Our target is the HTH TFE/IIEalpha-type domain of transcription factor E from Methanobrevibacter smithii: DDPLVKSLLTNVVEDESNLPIVQALIDGVETDEAIAEKTEIKLNIVRKILYKLYDMGLATYKRSKDPETQWFTYSWKFEEQEVI

Our starting binder is an antibody Fv, with a heavy and a light variable domain: VH: QVQLQQSGPRLVRPSQTLSLTCAISGDSISSSFSLWSWIRQSPSRGLEWLGRTDPNLGGGNKYAVSVESRITVNPDTSRNQFTLQLNSVTPEDTALYYCARIPAGFPPVGNFDYWGQGTLVTVSS VL: QSALTQPASVSGSPGQSITISCTGTSSSDIGGKAVHWYQQHPDKAPKVLLYEDDSRSSGVSSRFSGSKSGNTASLTISGLQAEDQADYHCQSRAFNQVAVFGGGTKLTVL

The predicted pose of the binder on its target:
């Protein structure tokens, strides 16, 4: 990845130990729970980082409703083009 | 139930600082994970988000690019309120100013669910 | 210039349905982003009507519905009533901007 992009992302995620969250998102892991499981980073940290990425426009989500349970599911996506 | 009450002067001279206060009842700025914003409205520009403060989530303050060199939004946790300061105003800053809440939640929804009553601020010599 | 494009005005007769559009610009694409709608009567603050494209705020009539396809969100008001006469604003976000608004649409009920 571009060194400027990595430096920017490291600042956003507050620590290099959180960069796996961004990598999981880029790799297509779509949910906060799945990202937490894959990275072994606590869910509340994953959510904090996703919130910061979303606040900067570097991540977005789509909401969908399970027709049987009526619960909403949120799928996250990294917006790589917004960085470039 | 949440209520936002605005106060501040309604006439400001060019080059001075516009200062407004938004007092919160029914929610706590010190312990709520909601975000607190200022928005203005004018006939020529419509609704325009200006900035928000994030006293509890670690996101820091964010400001609209159009005003970021002149704006400060500060929480005042001891008085359960937050303020707007907009420096070096011109007649183009004449508008109806609102404070508003972005409700807490994950994922962040980003809507404004409670609004203050509005303060018409005129910038004129 | 508004970050989101709305028609300046729309009109309809009582009982009819009308649709107000909200389209992203080149700098404010709304595909994949939540869109929210506000109703504003004269001399009143905006009031959230719909959030997250199609979810109604508490107490909002089912006559108000929302949808989004591609880069355009739509607010539909069915069974138009005189009290629906108001300004309507769409809102989303853009890169590094917490909120961006459309220019607003004045609905006139004839």
């Amino acid at each position: 990845d571009d060194p400027l992009v990595k430096s920017l992302l490291t600042n956003v995620v507050e620590d290099e130990s959180n960069l796996p969250i961004v990598q999981a998102l880029i790799d297509g892991v779509e949910t906060d729970e799945a990202i937490a499981e894959k990275t072994e980073i606590k869910l509340n940290i994953v959510r904090k980082i996703l919130y910061k990425l979303y606040d900067m426009g570097l991540a977005t989500y789509k909401r969908s409703k399970d027709p049987e349970t009526q619960w909403f599911t949120y799928s996250w996506k990294f917006e790589e083009q917004e960085v470039i | 139930q949440v209520q936002l009450q605005q106060s501040g002067p309604r006439l400001v001279r060019p080059s001075q600082t516009l200062s407004l206060t938004c007092a919160i009842s029914g929610d706590s700025i010190s312990s709520s994970f909601s975000l607190w914003s200022w928005i203005r409205q004018s006939p020529s520009r419509g609704l325009e988000w200006l900035g928000r403060t994030d006293p509890n989530l670690g996101g820091g303050n964010k400001y609209a690019v159009s005003v970021e060199s002149r704006i400060t939004v500060n929480p005042d946790t001891s008085r359960n309120q937050f303020t707007l300061q907009l420096n070096s105003v011109t007649p183009e800053d004449t508008a109806l100013y609102y404070c508003a809440r972005i409700p807490a939640g994950f994922p962040p929804v980003g809507n404004f669910d409670y609004w203050g009553q509005g303060t018409l601020v005129t910038v004129s010599s | 210039q508004s970050a989101l494009t709305q028609p300046a005005s729309v009109s309809g007769s009582p009982g009819q349905s009308i649709t107000i559009s909200c389209t992203g610009t080149s700098s404010s694409d709304i595909g994949g982003k939540a869109v929210h709608w506000y109703q504003q009567h004269p001399d009143k603050a905006p009031k959230v009507l719909l959030y997250e494209d199609d979810s109604r705020s508490s107490g909002v009539s089912s006559r108000f519905s929302g949808s989004k396809s591609g880069n355009t969100a739509s607010l539909t008001i069915s069974g138009l009533q005189a009290e629906d006469q108001a300004d309507y604003h769409c809102q989303s976000r853009a890169f590094n901007q917490v909120a961006v608004f459309g220019g607003g649409t004045k609905l006139t009920v004839l």

Let's get to know the site. Heavy-chain residues carry the prefix H:, light-chain residues carry L:, and anything without a prefix belongs to the target. Numbering runs sequentially along each chain. The structures and binding changes all reflect a model's prediction of each variant's interface, and none is measured.

One part of the site is a helical stretch where the aromatic Y51 and Y54 lie among the charged R47, K48, K52 and D55. Another is made of strands, which contribute T60 through R63, along with Y74 and W76. Elsewhere in the helices are the acidic D32 and E82.

At the start, CDR-H3 sets H:F106 against D32, R47, L50 and W76, while H:P107 and H:P108 lie among the aromatic rings. H:L35 and H:L57 touch Y51, and H:R52 forms a salt bridge with D55. The light chain meets R63 with CDR-L2, and Y54 and E82 with CDR-L3.

## Round 1: H:G59L/L:F95R

Against the starting design, H:G59L/L:F95R wins on predicted affinity by a wide margin. The glycine in CDR-H2 has no lasting contact with the target, whereas leucine lies across Y51, K52 and D55. In CDR-L3, phenylalanine rests against E82, and the arginine that replaces it only grazes that residue.

The leucine is a tempting explanation, because it can cover a tyrosine ring and the carbon stems of charged side chains. But the substitutions arrive together, so we can't divide the credit. We carry both forward.

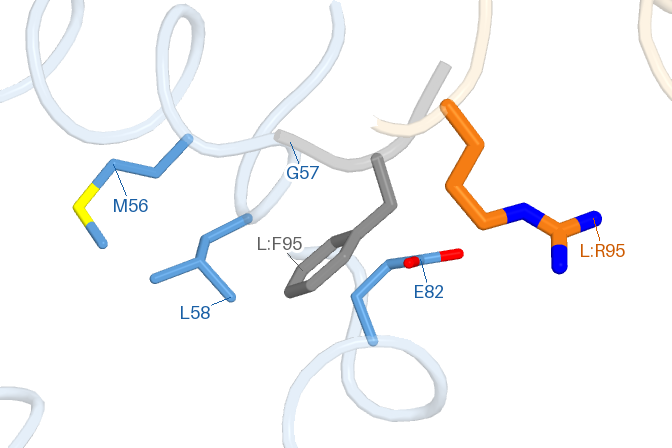
Here is L:F95R near M56, G57, L58 and E82, with the old side chain in gray, the new one in orange and the target's residues in blue. Here and below, any dashes link polar atoms that lie close in one sampled model; the description keeps to bonds found in a majority of the models.

## Round 2: H:L59I/H:P107K

With H:L59I/H:P107K, the direction of predicted binding is steeply downward. Isoleucine, which branches closer to the backbone than leucine, keeps Y51 and K52 but loses D55. In CDR-H3, lysine keeps the proline's contact with Y74 and gives up Y61. It gains a salt bridge with D32, but also brings its positive charge close to R47, and neighboring H:F106 loses D32 and L50.

The new salt bridge apparently can't pay for the repulsion and lost packing, though either substitution could be responsible. We keep neither.

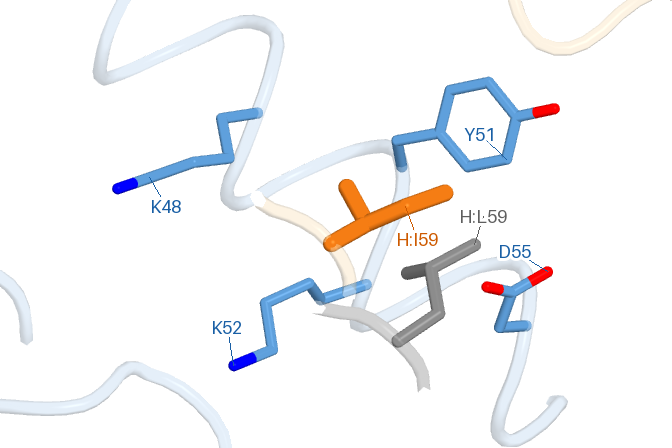
H:L59I is shown with K48, Y51, K52 and D55.

## Round 3: H:S32D/L:G32N/L:K33Y

Relative to the best design so far, H:S32D/L:G32N/L:K33Y is predicted to favor complex formation slightly. H:32 in CDR-H1 has no steady partner before or after, and L:32 in CDR-L1 only brushes Y61 and K62 either way. The clearest change is at L:33, where an unengaged lysine becomes a tyrosine lying against Y54 and T60.

Elsewhere, H:F33 picks up Y51 and L:R95 picks up G57, while L:R93 loses its hydrogen bond to the Y54 backbone. Added aromatic packing may explain the small gain, but the tyrosine isn't tested alone. All three substitutions go forward.

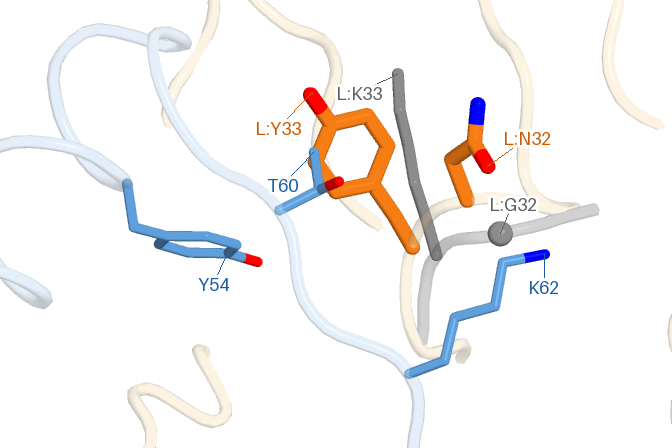
L:G32N and L:K33Y appear beside Y54, T60 and K62.

## Round 4: L:A34P

Against the best design so far, L:A34P roughly ties on predicted affinity. This CDR-L1 alanine makes no regular contact, and proline only skims Y54 and Y61. L:R93 gains a hydrogen bond to the D55 backbone as L:R95 loses touch with G57. The loop seems to tolerate the more rigid residue without profiting from it, and we stay with alanine.

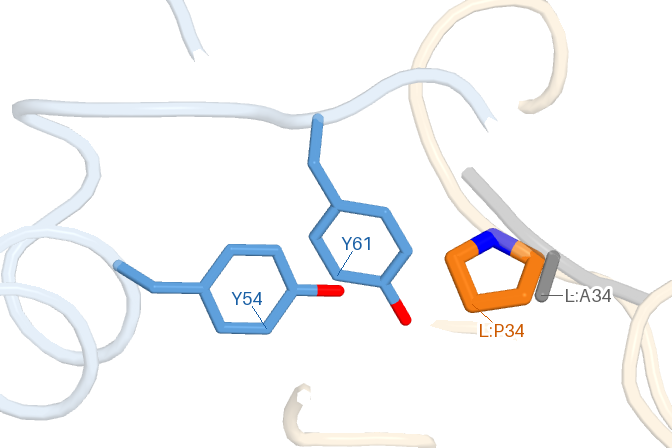
L:A34P is drawn with Y54 and Y61.

## Round 5: H:L59Q/L:D54Y/L:R95T

For H:L59Q/L:D54Y/L:R95T, modelled binding heads sharply downward. Glutamine at H:59 touches Y51 and K52 but no longer D55. In CDR-L2, tyrosine still meets R63, without the aspartate's salt bridge. And L:R95, which in the best design so far touches G57 and forms a salt bridge with E82, becomes a threonine that simply rests against E82.

Notice that every new side chain still reaches the target. The likely cost is in the chemistry, with charge pairs and nonpolar packing lost at once. None of these is kept.

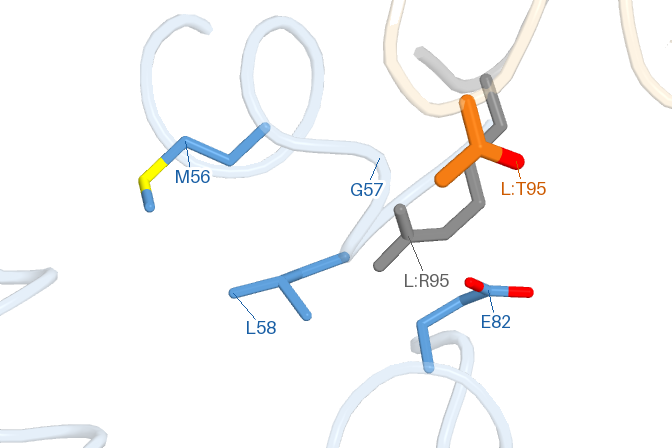
L:R95T is shown alongside M56, G57, L58 and E82.

## Round 6: H:N56S

Relative to the best design so far, H:N56S seems to leave predicted complex formation about the same. Although this position is in CDR-H2, neither asparagine nor serine holds a contact with the target. Some contacts appear elsewhere, including H:F33 with R47, but they bring no clear benefit. The asparagine stays.

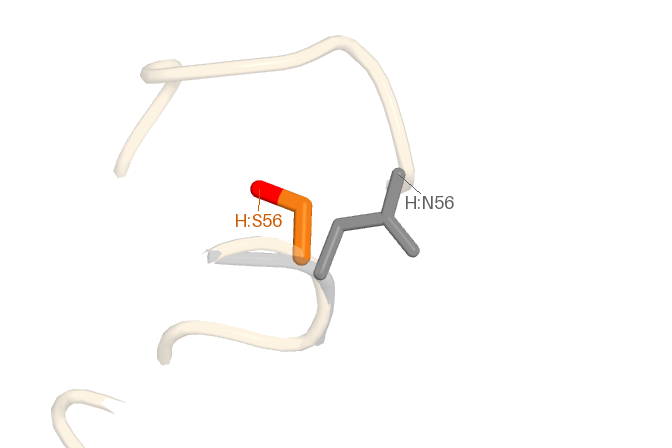
H:N56S is shown with no target residue close enough to draw.

## Round 7: H:F33L/H:L59G/L:R95F

Against the best design so far, H:F33L/H:L59G/L:R95F loses heavily on predicted affinity. Leucine at H:33 in CDR-H1 lets go of Y51, and glycine at H:59 gives up Y51, K52 and D55. Phenylalanine at L:95 lies against G57 and Q81, with no salt bridge to E82. L:Y33 also comes away from Y54 and T60.

This variant undoes round 1, so the drop fits the idea that those substitutions matter, although the change at H:33 clouds the comparison. We set it aside.

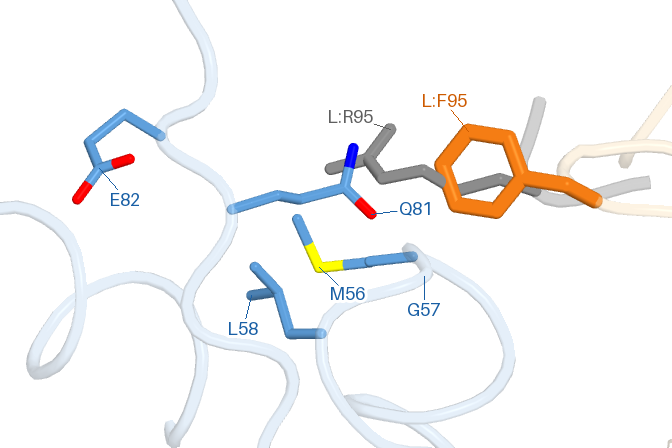
L:R95F appears with M56, G57, L58, Q81 and E82.

## Round 8: H:L59H

With H:L59H alone, predicted binding goes down. Histidine still touches Y51 and K52, and it replaces leucine's packing against D55 with a hydrogen bond. Around Y51, H:F33 and H:L57 lose contact while H:F106 gains it.

We can infer that a flat, polar ring suits this spot less well than leucine, even with a hydrogen bond to offer. Such a bond often earns little, because both partners must first give up water. We keep leucine.

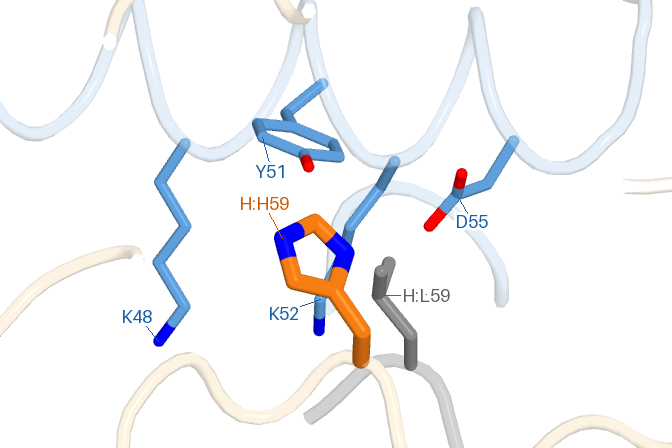
H:L59H is drawn beside K48, Y51, K52 and D55.

## Round 9: H:N111G

Relative to the best design so far, H:N111G is expected to disfavor complex formation slightly. This CDR-H3 position has no consistent target contact with either residue, and the small shifts elsewhere, such as L:R95 leaving G57, don't clearly explain the result. Glycine might loosen the loop, but that is a guess. The substitution is dropped.

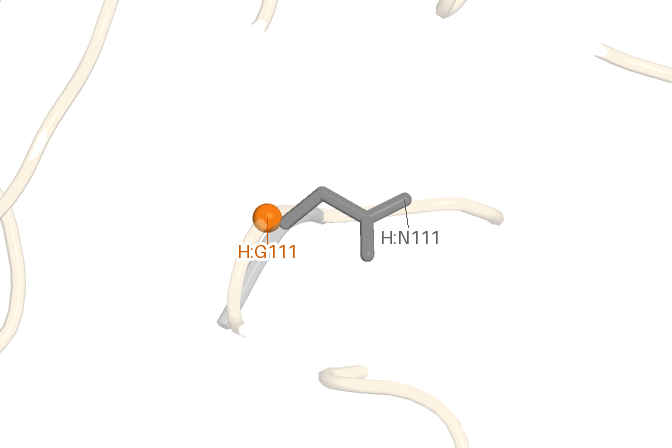
H:N111G appears without target residues, since none is near enough to draw.

## Round 10: H:L59Q

Against the best design so far, H:L59Q by itself loses on predicted affinity. Where leucine spans Y51, K52 and D55, glutamine holds only K52. The framework residue H:K62 now leans on D55 but loses its hydrogen bond to that residue's backbone.

This isolates one piece of round 5, and the milder loss suggests that the light-chain substitutions added to the damage there. Together with the histidine result, it points to a preference for nonpolar packing at H:59. Leucine stays.

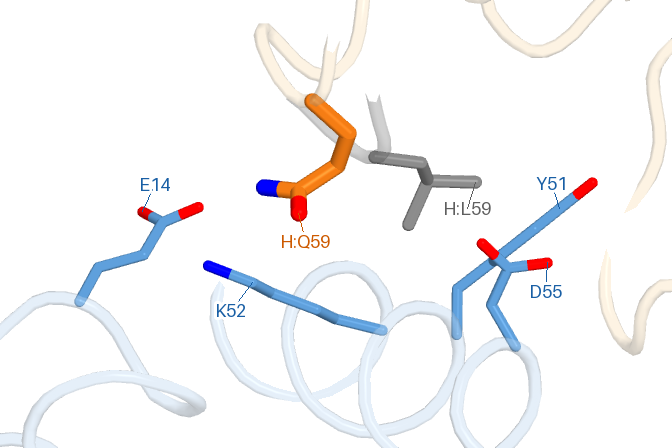
H:L59Q is shown with E14, Y51, K52 and D55.

## Round 11: H:V109T

For H:V109T, the direction of computed binding is slightly upward. Threonine has nearly the shape of valine, with a hydroxyl in place of a methyl, and both make only glancing contact with Y61 from CDR-H3. The difference shows up in the light chain, where L:E52 now lies against Y61 and hydrogen-bonds to it. So the small benefit may be indirect. We carry the threonine forward.

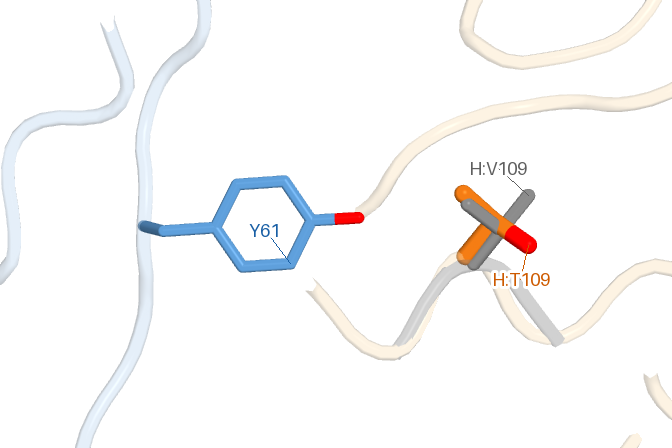
H:V109T is drawn next to Y61.

## Round 12: L:A94D

Relative to the best design so far, L:A94D is predicted to disfavor complex formation. Neither residue at this CDR-L3 position engages the target steadily, yet the surroundings change. L:Q97 gains Y54 and D55, while L:Y33 loses Y54 and T60, and H:L57 loses Y51.

Perhaps a negative charge between L:R93 and L:R95 rearranges the loop and disturbs its neighbors. We keep alanine.

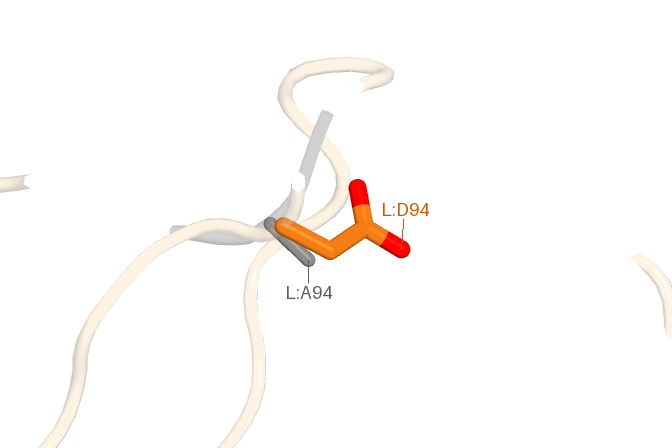
L:A94D is shown with no target residue within drawing range.

## Round 13: H:F33L

Against the best design so far, H:F33L comes out about even on predicted affinity. By now the phenylalanine touches R47, K48 and Y51, and its backbone hydrogen-bonds to Y51. Leucine retains only the packing with Y51.

Those additional contacts therefore seem to be worth little. This also suggests that the loss in round 7 comes mainly from the other substitutions, although the background differs slightly. Phenylalanine remains.

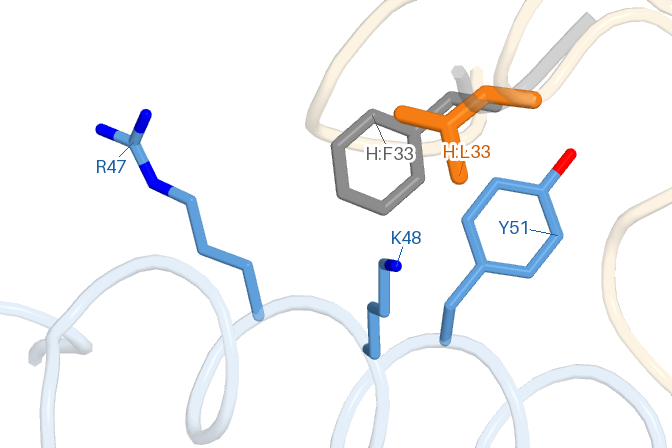
H:F33L appears beside R47, K48 and Y51.

## Round 14: H:F106W/H:N111D/L:A94D

With H:F106W/H:N111D/L:A94D, expected binding moves downward. Tryptophan keeps the phenylalanine's contacts with D32, R47 and W76, but trades L50 for Y74. Neither aspartate finds a steady partner on the target, just like the residues they replace. The binder shifts its position, and H:F33, H:L57 and H:L59 all leave Y51.

The larger ring may drive that shift, but L:A94D is already unfavorable alone, so we can't single out the tryptophan. We keep none of them.

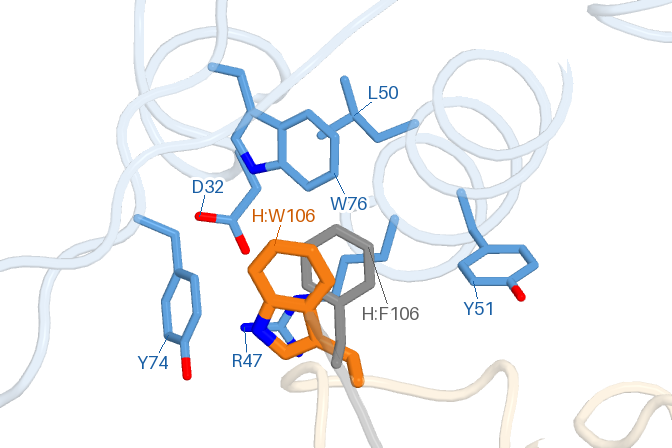
H:F106W is drawn among D32, R47, L50, Y51, Y74 and W76.

## Round 15: L:A94L/L:V98P

Relative to the best design so far, L:A94L/L:V98P seems to leave modelled complex formation essentially unaffected. Neither original CDR-L3 residue has a stable contact. Leucine adds none, and proline just brushes D55. Elsewhere, L:N32 gains a hydrogen bond to K62, while H:L35 loses Y51 and H:P108 loses Y61.

Leucine's acceptance at L:94, at least in this pair, hints that aspartate's problem is charge more than size. Neither substitution goes forward.

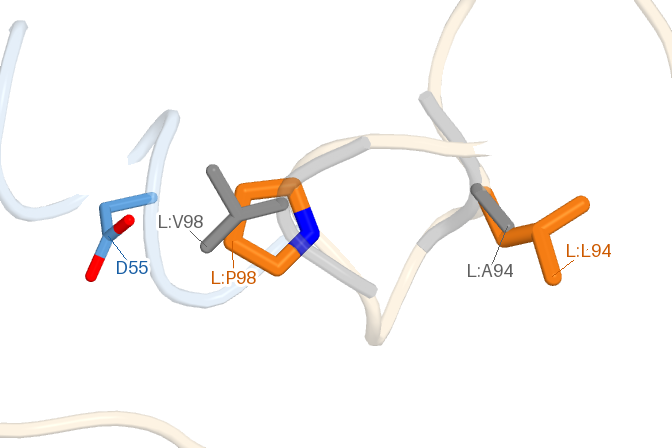
L:V98P and L:A94L are shown with D55.

## What this target wants

The best design overall is the one from round 11: VH: QVQLQQSGPRLVRPSQTLSLTCAISGDSISSDFSLWSWIRQSPSRGLEWLGRTDPNLGLGNKYAVSVESRITVNPDTSRNQFTLQLNSVTPEDTALYYCARIPAGFPPTGNFDYWGQGTLVTVSS VL: QSALTQPASVSGSPGQSITISCTGTSSSDIGNYAVHWYQQHPDKAPKVLLYEDDSRSSGVSSRFSGSKSGNTASLTISGLQAEDQADYHCQSRARNQVAVFGGGTKLTVL

It carries H:S32D/H:G59L/H:V109T and L:G32N/L:K33Y/L:F95R. It is predicted to bind far better than the starting design, with moderate confidence in the modelled interface.

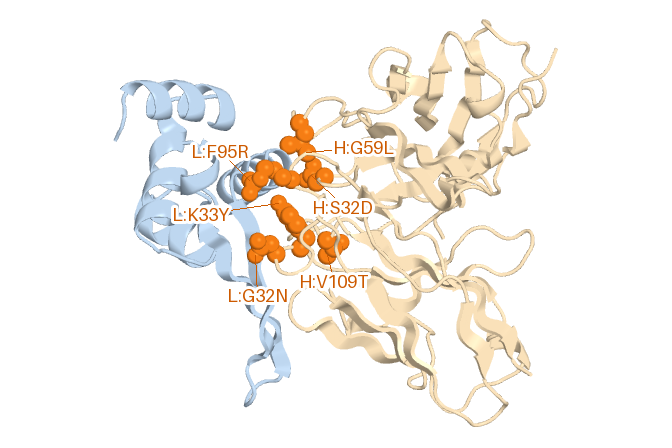
The whole final complex shows the target in pale blue, the binder in pale orange and the side chains that differ from the start as orange spheres.

So what do the predictions favor? On the helix, they favor nonpolar cover around Y51, above all a leucine at H:59 that also reaches K52 and D55. Histidine and glutamine each do worse there, and isoleucine and glycine appear only in poorer combinations. H:33 is more forgiving, accepting phenylalanine or leucine. Across the neighboring aromatic surface, the favored design keeps H:F106, H:P107 and H:P108, though none is tested alone. It gains a little from threonine at H:109, and from the set of substitutions that puts a tyrosine at L:33.

Around that packing, the predictions favor complementary charges: H:R52 and H:K62 at D55, L:D54 at R63, and L:R95 at E82. Here the evidence comes from modelled contacts and combined substitutions, so the value of each pair is uncertain.

They argue against aspartate at L:94 and, mildly, glycine at H:111, even though neither holds a contact with the target. More tentatively, they discourage a positive charge beside R47 and extra bulk at H:106. Overall, they favor preserving the nonpolar fit along the helix over trading it for a new hydrogen bond or salt bridge.